A tryptophan on a helix of the target, an acylphosphatase from Coriobacteriales, offered its broad indole ring to a 66-residue minibinder. Beside it ran a glycine-rich loop, and farther along the site lay a tyrosine and a phenylalanine. All structures and outcomes here were computed rather than measured, so every effect on binding is a prediction.

Target sequence: MAAGAMDVDEVIARWDIDEPVRLALTFCGTVQGVGFRWTTQALARAAGVGGWVRNEDDGTVSSELQGTGHAVCRVLAGLRDQFADARSSYEFLRRMGLGFSVASCERMPLSGASSHPDLEVRA

Starting binder: PMEELKKIRKDAKKYLKNFSPENSQETTHTVIKIMEAKEKYEKESPEAAAMIEEIEKLAEELKKFL

The predicted pose of the binder on its target:
Amino acid sequence: MAAGAMDVDEVIARWDIDEPVRLALTFCGTVQGVGFRWTTQALARAAGVGGWVRNEDDGTVSSELQGTGHAVCRVLAGLRDQFADARSSYEFLRRMGLGFSVASCERMPLSGASSHPDLEVRA
Amino acid sequence: PMEELKKIRKDAKKYLKNFSPENSQETTHTVIKIMEAKEKYEKESPEAAAMIEEIEKLAEELKKFL
Repeated sequence: MAAGAMDVDEVIARWDIDEPVRLALTFCGTVQGVGFRWTTQALARAAGVGGWVRNEDDGTVSSELQGTGHAVCRVLAGLRDQFADARSSYEFLRRMGLGFSVASCERMPLSGASSHPDLEVRA
Repeated sequence: PMEELKKIRKDAKKYLKNFSPENSQETTHTVIKIMEAKEKYEKESPEAAAMIEEIEKLAEELKKFL
């Protein structure tokens, strides 16, 4: 059992704050080949969040998200709603018990990328 | 099940040819339908198994965009 992984709601509870943040996150579970990176980009655009997201060779997805804590957490809540929750849009994933967790989340120093019009989807 | 599988193949070929960020959700839905079809139909006949093998190859290519 992967006892070290966090539920995304735990990350939201910690970081849903009224100040700018830059979070470095690693997502694990059923996160590659299911549109996770593109969904992250769409959510980030809607929330005004900058950064990047990338598939990793080990099957995880890594990302840096920068914006107000509230905006970053709106992106995380959207990912939960799409991929991790019983209310997931993908009934097959839900029926098979497929979802995602946050393997790590770390606050980084802010960068100049916070105003980027789109979050960068990296290959 | 062959009619459903043929439709999935057609959609997979379409999105492989025309992938863009704007159709990423449709592309994803197609990959998920392939996973679902494999679960439902792979053991029903040799014909279905062969089609699913073909469709899975298309799905692996689509996943590179996703």

The starting binder served as the first running best. Trial 1 combined H29F, E39D and L66A. In the binder's second helix, His29 had rested against target Tyr90 and Glu39 had formed a salt bridge with target Arg95, while the terminal Leu66 had touched target Gly33 and hydrogen-bonded through its backbone to Arg37. As a result of these mutations, predicted affinity fell sharply. The variant could not be placed reliably on the target, so no single cause could be identified.

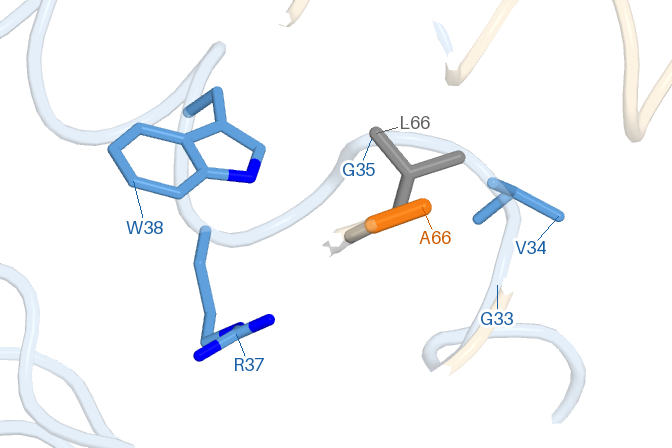
L66A near target Gly33, Gly35 and Arg37, with the old side chain gray, the new one orange and target residues blue. Dashes in these pictures mark polar contacts in a single prediction; the text follows the consensus of the predictions, so the two can differ.

Trial 2 made E39M, F65W and L66M, replacing the partner of target Arg95 and the last two binder residues. The backbone of Phe65 had hydrogen-bonded to target Arg37 and to the tryptophan, Trp38. Per the model, the set probably lowered affinity greatly. Again no dependable bound arrangement emerged to explain the loss.

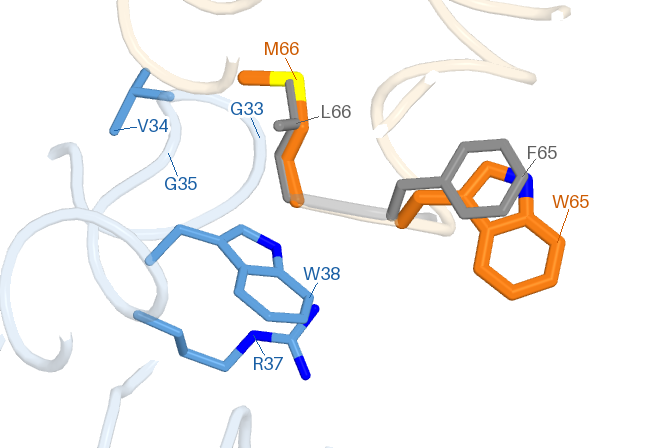
L66M and F65W beside target Gly33 to Gly35, Arg37 and Trp38.

Trial 3 tested I32F in the second helix, where isoleucine had leaned on target Tyr90 and Phe92. With this mutation, the binder ended up binding better in the model, and the variant became the running best. Phe32 kept both neighbors and also reached target Val34 and Leu93. The larger ring probably filled this hydrophobic patch more completely, outweighing a new close approach between the negative charges of binder Glu36 and target Glu91.

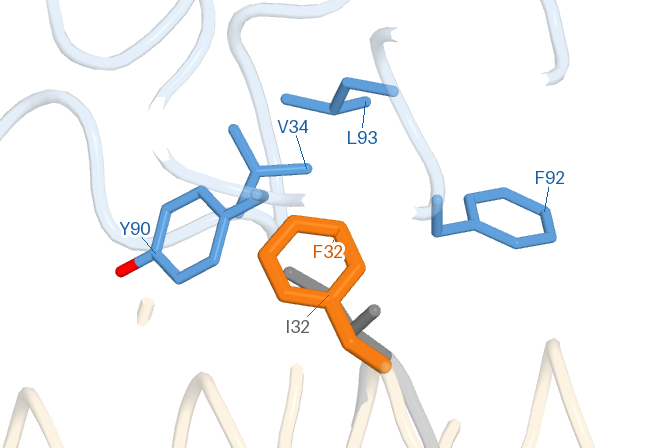
I32F among target Val34, Tyr90, Phe92 and Leu93.

Trial 4 introduced M35L one turn along, where methionine had contacted target Phe92. Predicted affinity held, and the mutation was not kept. Leucine met the same ring, suggesting that either nonpolar side chain could cover it.

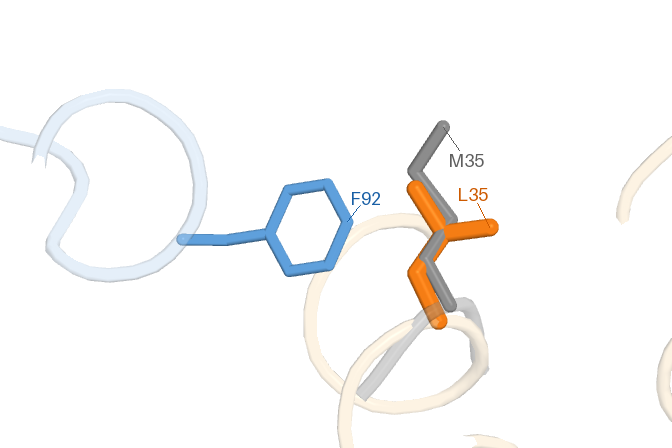
M35L next to target Phe92.

Trial 5 combined E36K, K64E and L66R. Binder Glu36 had lain against target Phe92 near Glu91, Lys64 in the third helix had grazed target Arg37, and Leu66 had covered target Gly33 and Gly35. According to the model, the mutations probably cut affinity severely. With no trustworthy placement of the binder, the contacts could not distinguish the effects of the two charge reversals from that of the new terminal arginine.

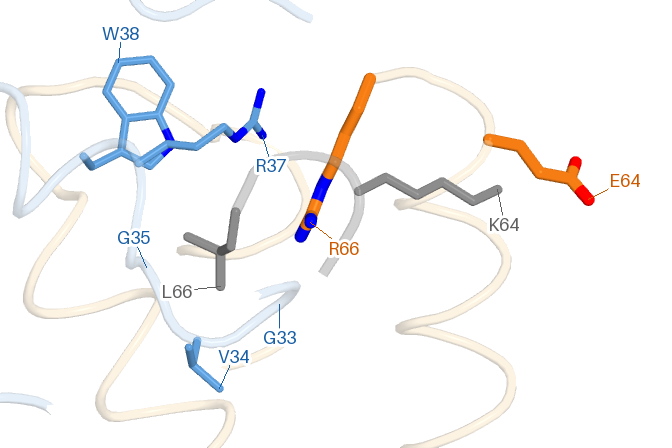
L66R and K64E laid onto the earlier design's pose, near target Gly33, Gly35 and Arg37.

Trial 6 made H29Q, at a histidine that by then only brushed target Tyr90. The binder ended up with better predicted binding, and Gln29 joined Phe32 in the running best. Glutamine settled against Tyr90, binder Thr28 gained a hydrogen bond to the backbone of target Val34, and binder Glu36 no longer sat close to target Glu91. Exchanging a rigid ring for a more adaptable chain may have let the helix seat itself better.

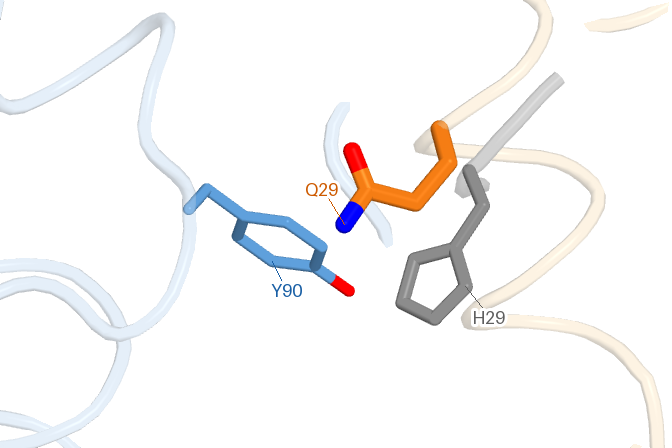
H29Q beside target Tyr90.

Trial 7 repeated M35L in this new background, where Met35 still lay against target Phe92. After the mutation, computed affinity stayed about level, and methionine remained. Leucine again preserved the contact, apparently adding nothing to it.

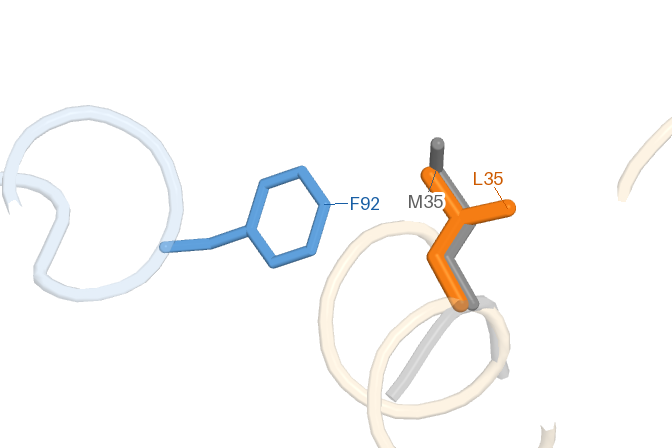
M35L with target Phe92.

Trial 8 tried S24H early in the second helix, where serine had touched target Trp38. Per the model, it probably did not alter affinity, and it was set aside. Histidine kept the tryptophan contact and added a hydrogen bond to target Thr39. Such a bond may merely have repaid the cost of removing water from the two polar groups.

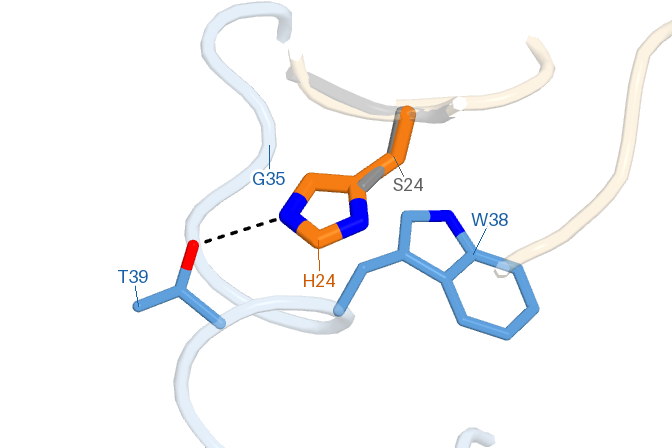
S24H near target Gly35, Trp38 and Thr39.

Trial 9 used E39K to reverse the charge that had paired with target Arg95. As for this mutation, the modelled binder bound about as well as before, and Glu39 stayed. Lysine lost the salt bridge and only skimmed target Met96. The ion pair therefore seemed to contribute little, as is common where water competes for charges.

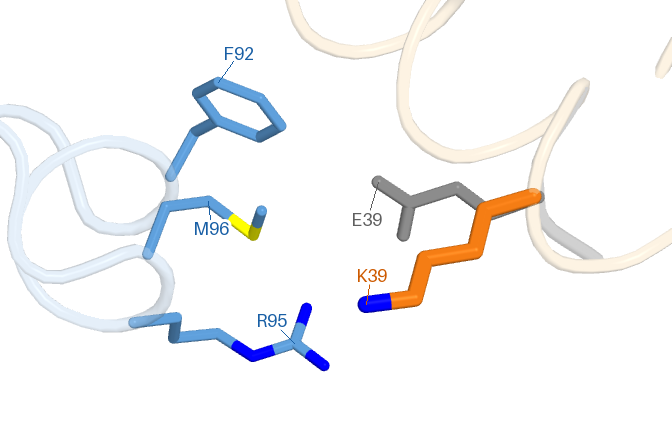
E39K near target Phe92, Arg95 and Met96.

Trial 10 brought together Q29V, E36Y and L66N. Binder Gln29 had rested on target Tyr90, Glu36 had lightly touched target Phe92 and Arg95, and Leu66 had lain over the target's loop glycines. As a result of the three mutations, predicted affinity dropped steeply. Tyr36 contacted target Phe92, Asn66 hydrogen-bonded to the backbone of target Gly33 and Gly35, and binder Lys63 gained contacts with target Gln32, Arg37 and Asn55. However, Val29 made no lasting contact, binder Ser24 left target Trp38, and the salt bridge to target Arg95 broke. The binder may have shifted toward its tail, gaining hydrogen bonds at the expense of packing along the second helix.

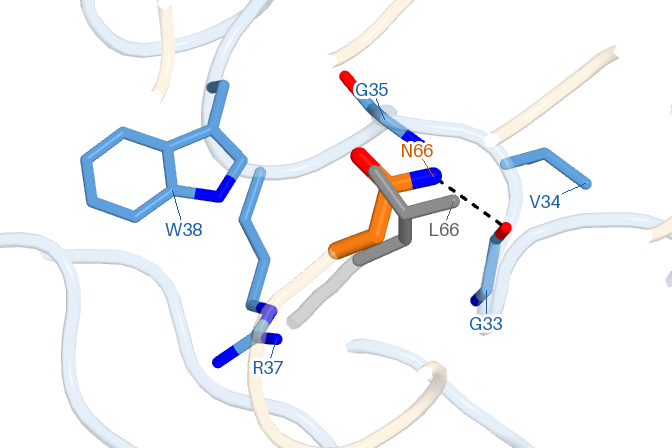
L66N beside target Gly33, Val34, Gly35 and Arg37.

Trial 11 combined M35L, I55L and F65R. Binder Met35 had touched target Phe92; in the third helix, Ile55 had lacked a consistent target partner and Phe65 had bonded through its backbone to target Trp38. Per the model, the set probably boosted affinity, and all three mutations entered the running best. The new residues kept the same contacts, which left the gain unexplained. Since M35L had twice been neutral alone, I55L, F65R or the combination seemed the likelier source.

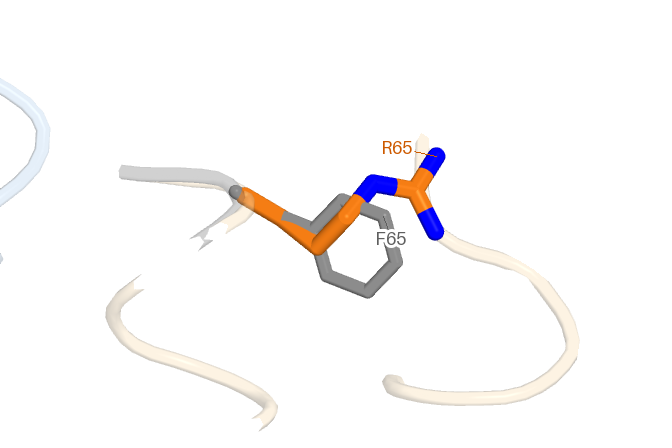
F65R, with no target residue close enough to be drawn.

Trial 12 made F19M in the loop before the binder's second helix, where phenylalanine had pressed against target Trp38. The binder ended up binding far worse in the model, so Phe19 stayed. Methionine scarcely reached the indole. Although hydrophobic, its thin, flexible chain was probably a poor substitute for a broad, rigid ring.

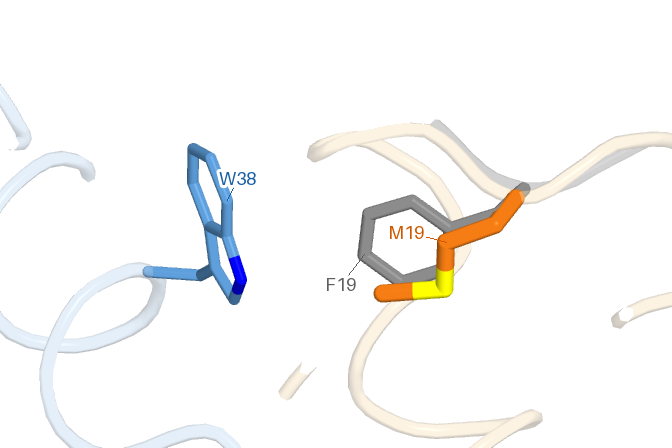
F19M beside target Trp38.

Trial 13 introduced F19E, P21Q and R65Y. Binder Phe19 and Pro21 had both lain against target Trp38, and the backbone of Arg65 had hydrogen-bonded to it. With these mutations, expected affinity decreased greatly. Gln21 and Tyr65 maintained those contacts and binder Leu66 gained target Val34, but Glu19 no longer engaged the target. Losing the phenylalanine was a plausible cause, given the previous trial, although the other mutations could have contributed.

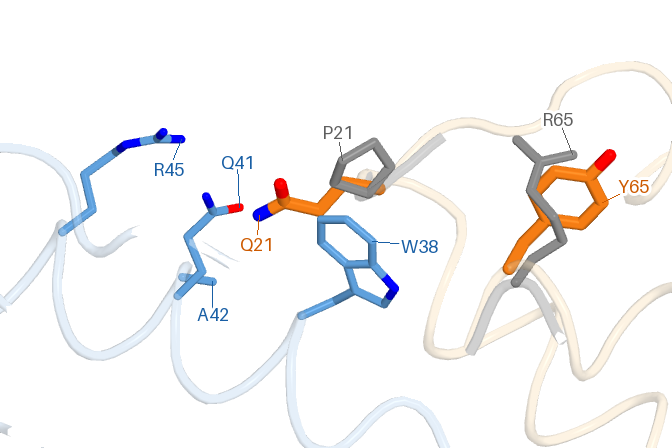
P21Q and R65Y with target Trp38, Gln41, Ala42 and Arg45.

Trial 14 tested L35Q, R65M and L66I, at residues that had met target Phe92, Trp38 and the loop glycines, respectively. The model indicated that they probably lowered affinity, and they were dropped. Gln35 still touched Phe92, Met65 kept the backbone bond, and Ile66 contacted target Gly33 and Val34 while bonding backbone to backbone with Gly35. These contacts did not explain the decline, though a polar amide may have suited Phe92 less well than leucine had.

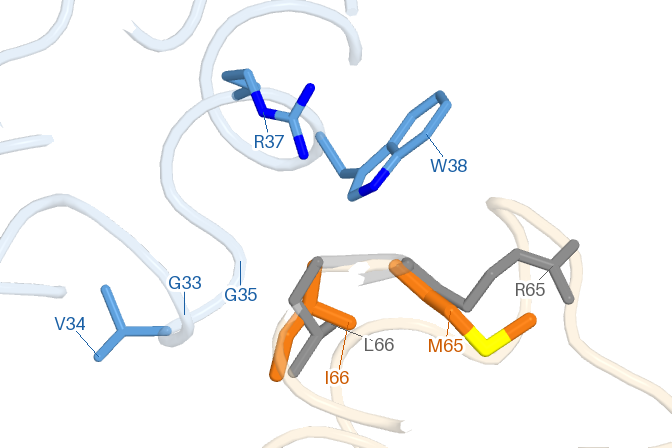
L66I and R65M near target Gly33 to Gly35, Arg37 and Trp38.

Trial 15 combined F19L, P21F and L66Y, changing both binder loop residues that had rested on target Trp38 and the leucine over target Gly33 and Gly35. As for this set, the binder ended up with far weaker predicted binding. No reliable complex was obtained. A disturbed fit around the tryptophan or crowding by the terminal tyrosine was possible, but neither was isolated.

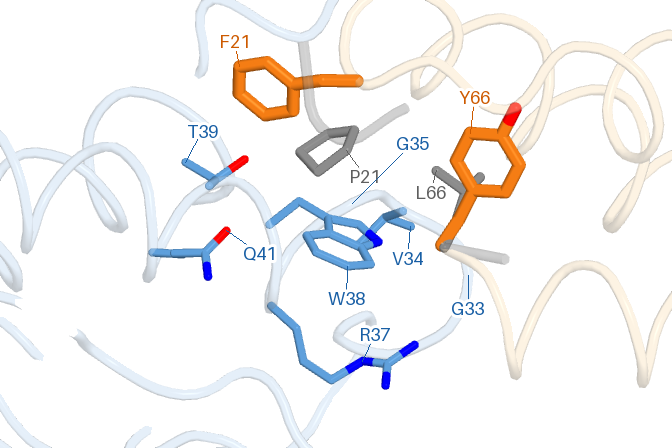
L66Y and P21F near target Gly33, Gly35, Trp38 and Gln41.

Trial 16 made Q29L, where glutamine had lain against target Tyr90. Following the mutation, predicted affinity held, and Gln29 stayed. Leucine covered the tyrosine too, suggesting that the reach and shape of the side chain mattered more than its amide.

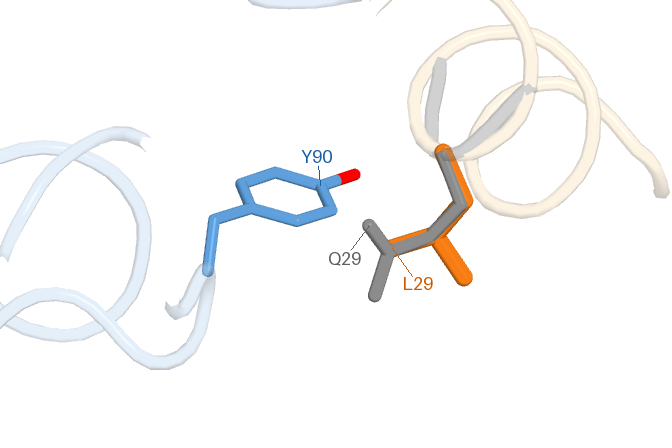
Q29L next to target Tyr90.

The overall best was the design from trial 11, which carried H29Q, I32F, M35L, I55L and F65R and was predicted to bind far better than the starting binder.

Its sequence: PMEELKKIRKDAKKYLKNFSPENSQETTQTVFKILEAKEKYEKESPEAAAMIEELEKLAEELKKRL

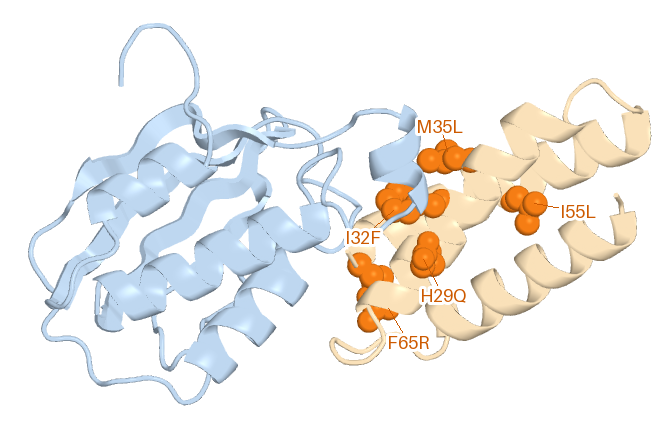
The whole final complex, with the target pale blue, the binder pale orange and side chains that differ from the start as orange spheres.

Taken together, the predictions favored a binder that packed closely against two aromatic regions of the target. Around target Trp38, they favored phenylalanine at binder position 19, accompanied by Pro21 and Ser24. In the patch formed by target Val34, Tyr90, Phe92 and Leu93, they favored a large aromatic ring at binder position 32, with glutamine or leucine at 29 and leucine or methionine at 35. Binder Thr28 added a hydrogen bond to the target's loop, and position 65 bonded to target Trp38 through its backbone with several different side chains.

The predictions gave little weight to the salt bridge from binder position 39 or to an extra hydrogen bond from 24. The clearest thing to avoid was removing the ring at 19. They also counseled caution in replacing Leu66 over the target's glycines: every variant that did so fared worse, although each carried other mutations as well.